Biochemist: Which surface does the nanobody cover on this target, an HPt domain-containing protein from Actinoplanes?

The target sequence: MTADTSPPDIKAHLPEADAIVDALPWKLGDTDAERRRARGRVASLAHQVAGLLAVGWQVEEIRTALADSPTAADAPDPAAQEKRWRSALKQARHVKREAERPPWRPSD

The starting nanobody: QVQLVESGGGLVQAGDSLRLSCAASGRTSSIKAMAWFRQAPGKEREFVAAIRWRLGTTYYADSVRGRFTISKDNAKNTVNLRMNSLKSEDTAIYYCAAQGGEYSGNVLLEENYNYWGQGTQVTVSS

Modelled complex:
């Protein structure tokens, strides 16, 4: 792998991804240590969102997918919140890919 | 409504350090992000640095990365820009800006900022 190998430009999309993810109702905690751990989870989710933006997802598609996670806001901590929002994004990606493929298969 | 007032500009020598401050007043609980932009004579205004208020994420233009540090003081609703290793090309009017209210967008884009200060001059002589 050389520096010339170019995956989707996730870095270019991080500021917009941060705006989307920052709007979510994160449980940030009251101490500096808790907030520092929460920022790590926020950054991890933002990276996943930036990946979706880089492959052409619209902001509103991403916001809709995140809003459709019925239990993420109520999760006990930011790690659990991130996991639930990440799962919502993965499910939305799966649904979108299936909607864009012609139906076929004897044994889907 | 949010009002922004910059301070700390001045004349310094190349290699010096300088600290800019931006104090926010009014409906400051609505601030989502604050940033510094700058405009050199005859050039378009350009992004310098930003910080998301709630989460503290920071962003820097490539031309200042490693030399400038943005930070915030939540108690005073103040954002600071510490500028080290100043160069003549850093000479500009520095503007403080904020995303406030329901507005939260890409921090690099000046059109996403709805509150602006009057600017403070920084001049770096050799």
């Amino acid at each position: 792998m050389t520096a010339d190998t170019s995956p989707p430009d996730i870095k270019a999309h991080l500021p917009e991804a941060d705006a989307i993810v920052d709007a979510l109702p994160w449980k940030l905690g009251d101490t500096d240590a808790e907030r520092r751990r929460a920022r790590g989870r926020v950054a991890s989710l933002a990276h996943q969102v930036a990946g979706l933006l880089a492959v052409g997802w619209q902001v509103e598609e991403i916001r809709t997918a995140l809003a459709d996670s019925p239990t993420a806001a109520d999760a006990p901590d930011p790690a659990a919140q991130e996991k639930r929002w990440r799962s919502a994004l993965k499910q939305a990606r799966h649904v979108k890919r299936e909607a864009e493929r012609p139906p076929w298969r004897p044994s889907d | 409504q949010v009002q922004l007032v910059e301070s700390g500009g001045g004349l310094v020598q190349a290699g010096d350090s300088l600290r800019l401050s931006c104090a926010a007043s009014g409906r400051t609980s609505s601030i989502k992000a604050m940033a510094w932009f700058r405009q050199a004579p005859g050039k378009e205004r350009e992004f310098v640095a930003a910080i998301r208020w709630r989460l503290g994420t920071t962003y820097y233009a490539d031309s200042v990365r490693g030399r400038f540090t943005i930070s915030k003081d939540n108690a005073k609703n103040t954002v600071n820009l510490r500028m080290n290793s100043l160069k003549s090309e850093d000479t500009a009017i520095y503007y403080c800006a904020a995303q406030g209210g329901e507005y939260s967008g890409n921090v690099l884009l000046e059109e996403n900022y709805n509150y602006w200060g009057q600017g403070t001059q920084v001049t770096v002589s050799s």

Structural biologist: Its CDR2 and CDR3 loops cover a helical stretch of the target including P15, E16, D18, A19 and D22, the following loop around L24 and L28, and V42 on another helix. Numbering is sequential along each chain, with no antibody scheme. All structures and binding effects here are computed predictions, not measurements.

Biochemist: Each step alters the reference, the best nanobody so far. What does N106L do in CDR3?

Structural biologist: N106 rests against target P15 and E16. The modelled interface deteriorates, and the variant has no reliable pose. Leucine may be a poor neighbour for a charged glutamate.

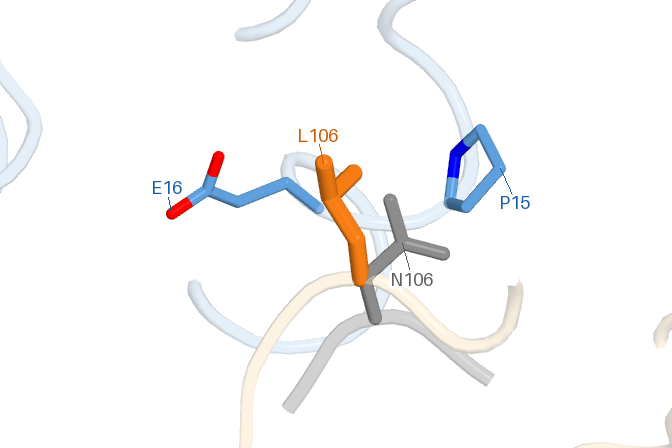
N106L beside target P15 and E16, with the old side chain gray, the new one orange and target residues blue. Here and below, any dashes link polar atoms that lie close in one sampled model; the description keeps to bonds found in a majority of the models.

Biochemist: And T57S, S104G and L108N together?

Structural biologist: T57 grazes target D18, S104 brushes A19, D22 and R63, and L108 lies on P15. Again the modelled interface deteriorates, leaving placement uncertain. Losing nonpolar cover on the proline could contribute.

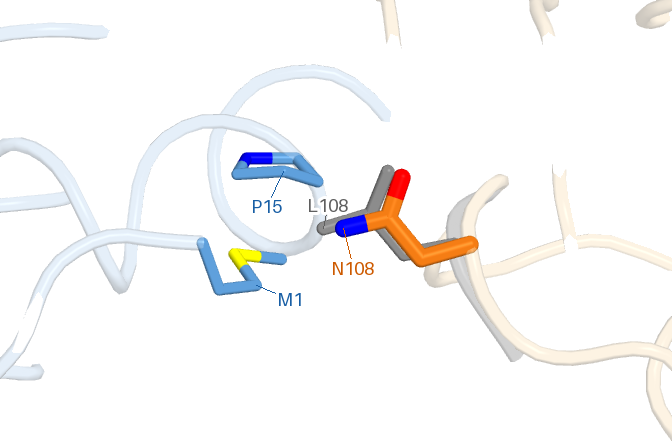
L108N with target M1 and P15.

Biochemist: What about R52W, L55H and L108M?

Structural biologist: R52 leans on target A19 and D22, L55 on D22, L28 and V42, and L108 on P15. This combination makes the modelled interface deteriorate, with no dependable pose. Removing a positive charge beside an aspartate is one possible cause.

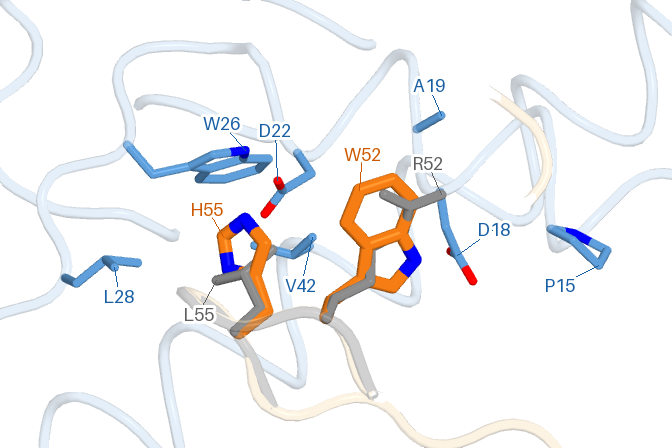
R52W and L55H, overlaid on the reference pose, near target A19, D22, L28 and V42.

Biochemist: Suppose we take L55R, S104L and V107L.

Structural biologist: L55 meets target L28, V42 and D22, while S104 skims A19, D22 and R63, and V107 skims P15. The modelled interface deteriorates, and the binder's position becomes unclear. Arginine may suit that largely nonpolar patch poorly, though it isn't tested alone.

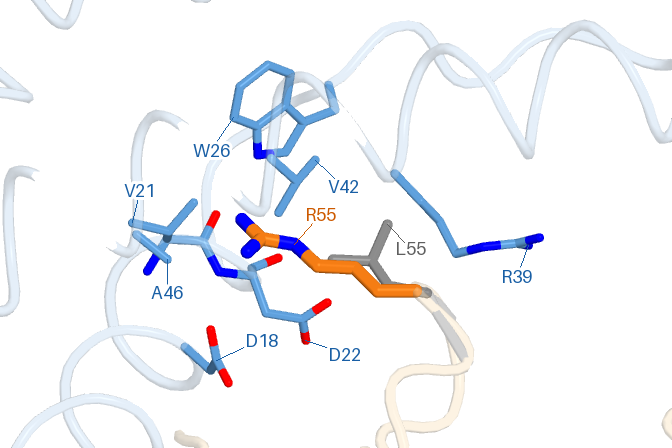
L55R, overlaid on the reference pose, near target D22, W26, R39 and V42.

Biochemist: How does Y59N fare?

Structural biologist: Y59 lies against target P15 and D18 and hydrogen-bonds to D18. With asparagine, the modelled interface deteriorates and no trustworthy pose emerges. The shorter side chain probably cannot provide both contacts.

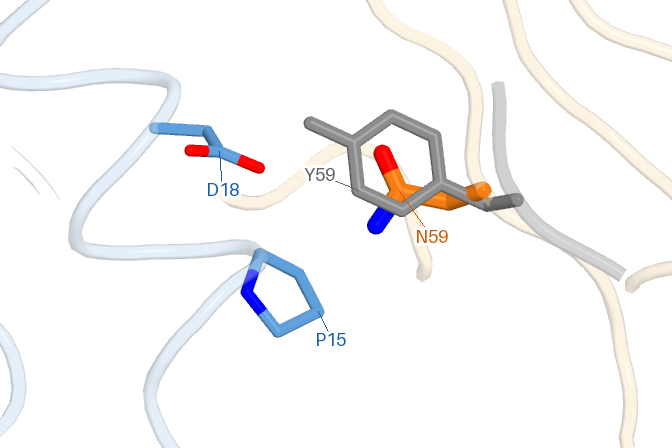
Y59N with target P15 and D18.

Biochemist: Then R52K, S104R and G105P?

Structural biologist: R52 contacts target A19 and D22, S104 lightly meets those and R63, and G105 grazes A19. The modelled interface deteriorates, without a settled pose. Lysine keeps the charge, so arginine's shape may matter, or the other replacements may disturb CDR3.

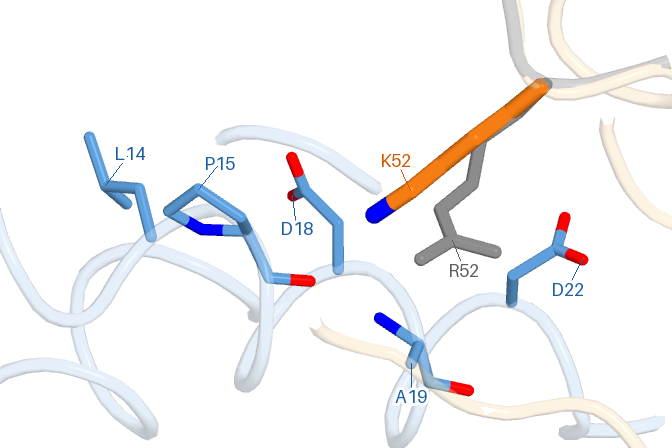
R52K, overlaid on the reference pose, near target D18, A19 and D22.

Biochemist: What happens with R54G, Y59F and S104Y?

Structural biologist: R54 hydrogen-bonds to the target backbone at D22 and L24 and rests on L28. Y59 bonds to D18 beside P15, and S104 brushes A19, D22 and R63. Here the modelled interface deteriorates and placement is doubtful. Glycine and phenylalanine both remove hydrogen-bonding groups, a plausible cost.

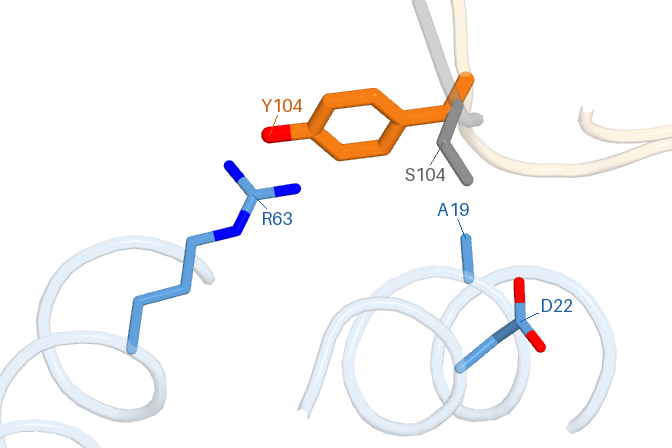
S104Y, overlaid on the reference pose, near target A19, D22 and R63.

Biochemist: And L55F?

Structural biologist: Leucine here touches target D22, L28 and V42. The modelled interface improves greatly, making this the reference. F55 sits against target W26, L28 and V42, and its backbone hydrogen-bonds to R39. Binder R54 also shifts its packing from L28 to W26. A large, nonpolar ring probably fills this hydrophobic patch better.

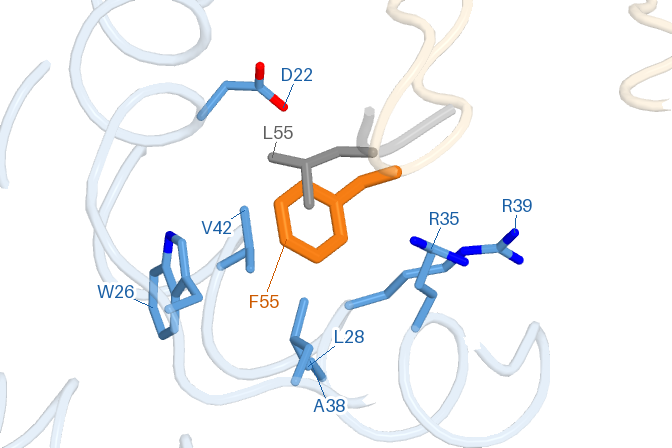
L55F among target W26, L28, R39 and V42.

Biochemist: With F55 kept, what do R54D, T57K and G105I do?

Structural biologist: R54 holds the target backbone at D22 and L24 and lies against D22 and W26. T57 just reaches D18, and G105 just reaches A19. The modelled interface deteriorates sharply, with no credible pose. Aspartate cannot donate arginine's hydrogen bonds and might be repelled by target D22.

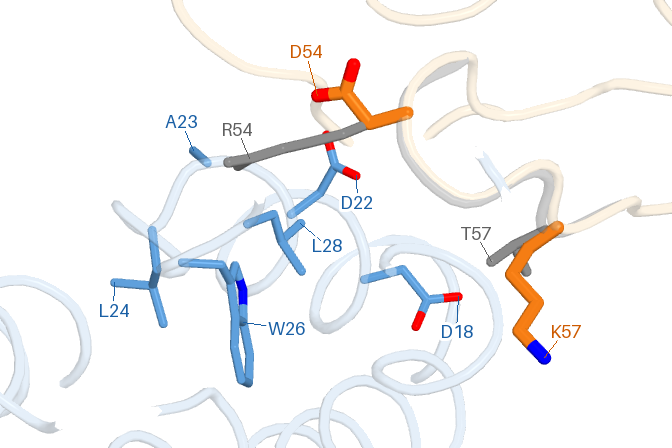
R54D and T57K, overlaid on the reference pose, near target D18, D22, L24 and W26.

Biochemist: How about R54P with L108I?

Structural biologist: R54 makes those same target contacts, and L108 covers target P15. There is a large deterioration in the modelled interface, and the pose is unresolved. Proline offers no hydrogen-bond donor and may bend CDR2, though isoleucine could share the blame.

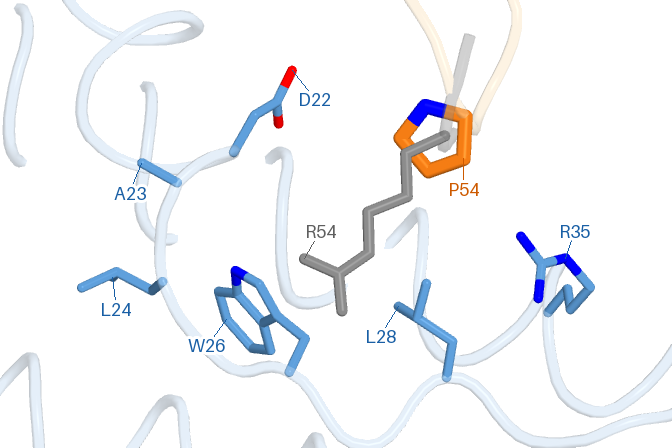
R54P near target D22, L24 and W26.

Biochemist: And R54K with N106D?

Structural biologist: R54 bonds to the target backbone beside W26, and N106 touches target P15 and E16. The modelled interface deteriorates markedly. K54 keeps both backbone bonds but loses W26, and binder R52 stops packing against D22. D106 keeps its neighbours but brings a negative charge beside E16. Either replacement could be responsible.

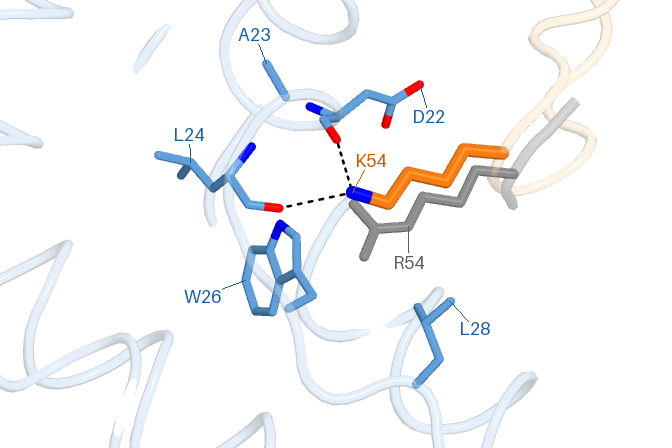
R54K near target D22, L24 and W26.

Biochemist: What of R52V and V107S?

Structural biologist: In the reference, R52 lies along target D18, A19 and D22, forming a salt bridge with D22, while V107 hardly meets P15. The modelled interface deteriorates severely, and the binder cannot be placed reliably. Losing the salt bridge is the likelier cause.

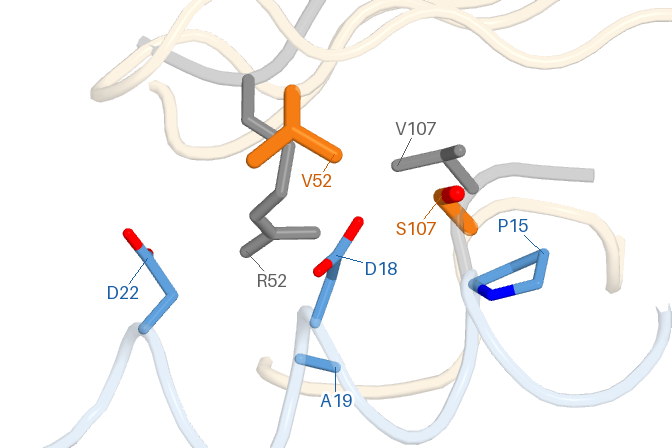
R52V and V107S with target P15, D18, A19 and D22.

Biochemist: What follows from W53L, G56E and L109K?

Structural biologist: None of the old residues touches the target consistently. The modelled interface improves, and all three replacements enter the reference. E56 forms a salt bridge with target R39, while L53 and K109 make no lasting contact. The charge pair may explain the gain, but it isn't isolated.

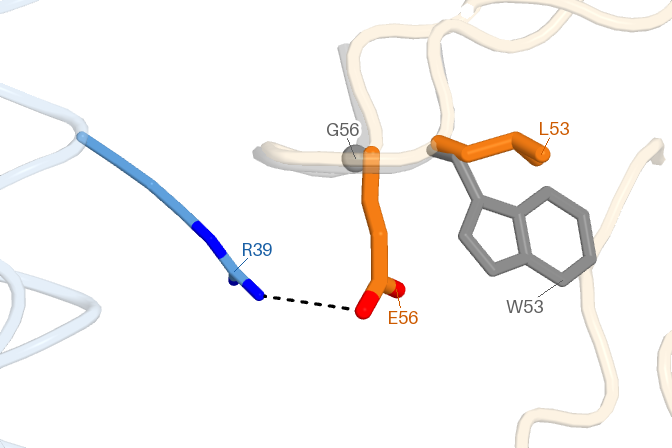
G56E and W53L with target R39.

Biochemist: From there, R54I and F55V?

Structural biologist: R54 bonds to the target backbone and touches D22 and W26, and F55 spans D22, W26, L28, R39 and V42. The modelled interface deteriorates. I54 touches only L28, and V55 only R39 and V42. Binder S104 gains a hydrogen bond to the backbone of target A19, apparently too little to offset the lost hydrogen bonds and W26 contacts.

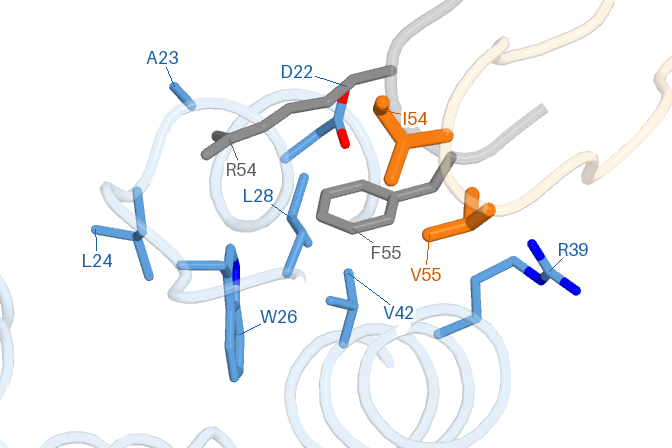
F55V and R54I near target W26, L28, R39 and V42.

Biochemist: And R52V paired with S104D?

Structural biologist: R52 bridges to target D22 alongside D18 and A19, and S104 grazes A19. The modelled interface deteriorates steeply, leaving no convincing pose. Removing a positive charge and adding a negative one probably suits this acidic helix badly.

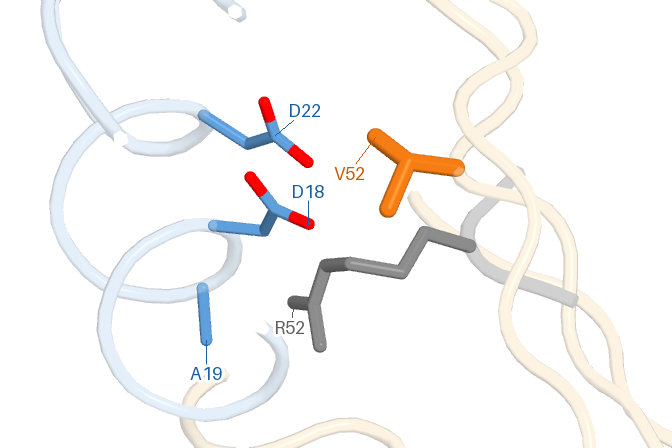
R52V with target D18, A19 and D22.

Biochemist: What do T57F and Y103F do?

Structural biologist: T57 only brushes target D18, and Y103 has no regular target contact. With this pair the modelled interface improves, and both are kept. F57 lies against target R39, V42 and A43, while F103 stays clear. Binder F55 gains A38, S104 bonds to the backbone of A19, and R54 and F55 stop packing against D22. The added ring probably extends the hydrophobic contact, though F103 could help indirectly.

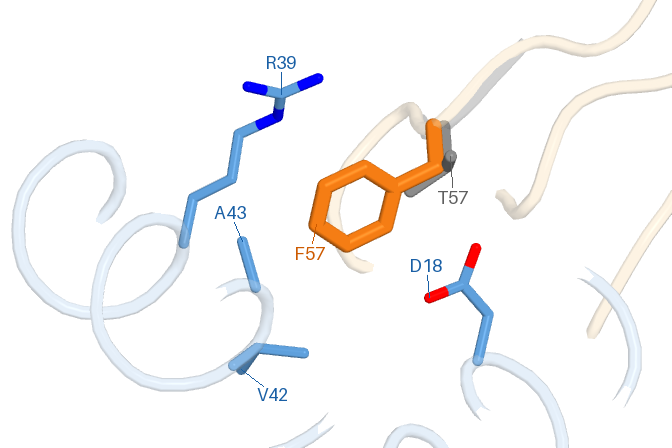
T57F with target D18, R39, V42 and A43.

Biochemist: Which design comes out best overall?

Structural biologist: That one, carrying W53L, L55F, G56E, T57F, Y103F and L109K. Its predicted interface is confident and far better than the starting one, although the E56 salt bridge is not among its steady contacts.

Its sequence: QVQLVESGGGLVQAGDSLRLSCAASGRTSSIKAMAWFRQAPGKEREFVAAIRLRFEFTYYADSVRGRFTISKDNAKNTVNLRMNSLKSEDTAIYYCAAQGGEFSGNVLKEENYNYWGQGTQVTVSS

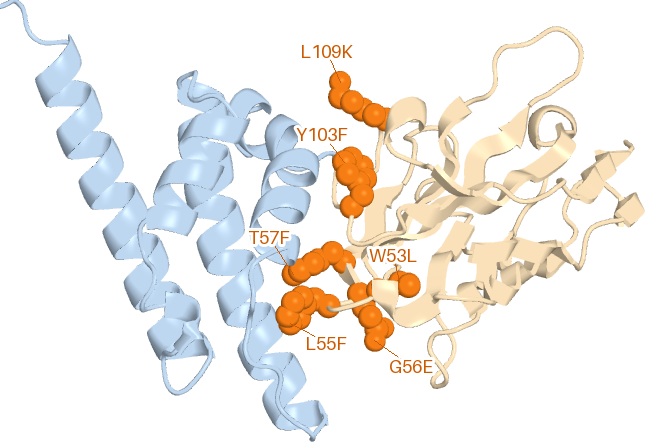
The final complex, with the target pale blue, the binder pale orange and side chains differing from the start as orange spheres.

Biochemist: So what does this target want from a binder?

Structural biologist: The predictions favor phenylalanines at binder 55 and 57, covering the target patch from W26 and L28 to R39, V42 and A43. They favor arginine at 52, pairing with target D22, and at 54, bonding to the backbone of D22, L24 and W26. Binder Y59 supplies a ring for target P15 and a hydrogen bond to D18, with small polar S104 and N106 and nonpolar L108 along the same helix.

They disfavor shortening 59 or putting leucine at 106. Less certainly, since these replacements come in groups, avoid exchanging either arginine, even for lysine, making 55 small or polar, or adding acidic CDR3 residues beside the target's acidic helix.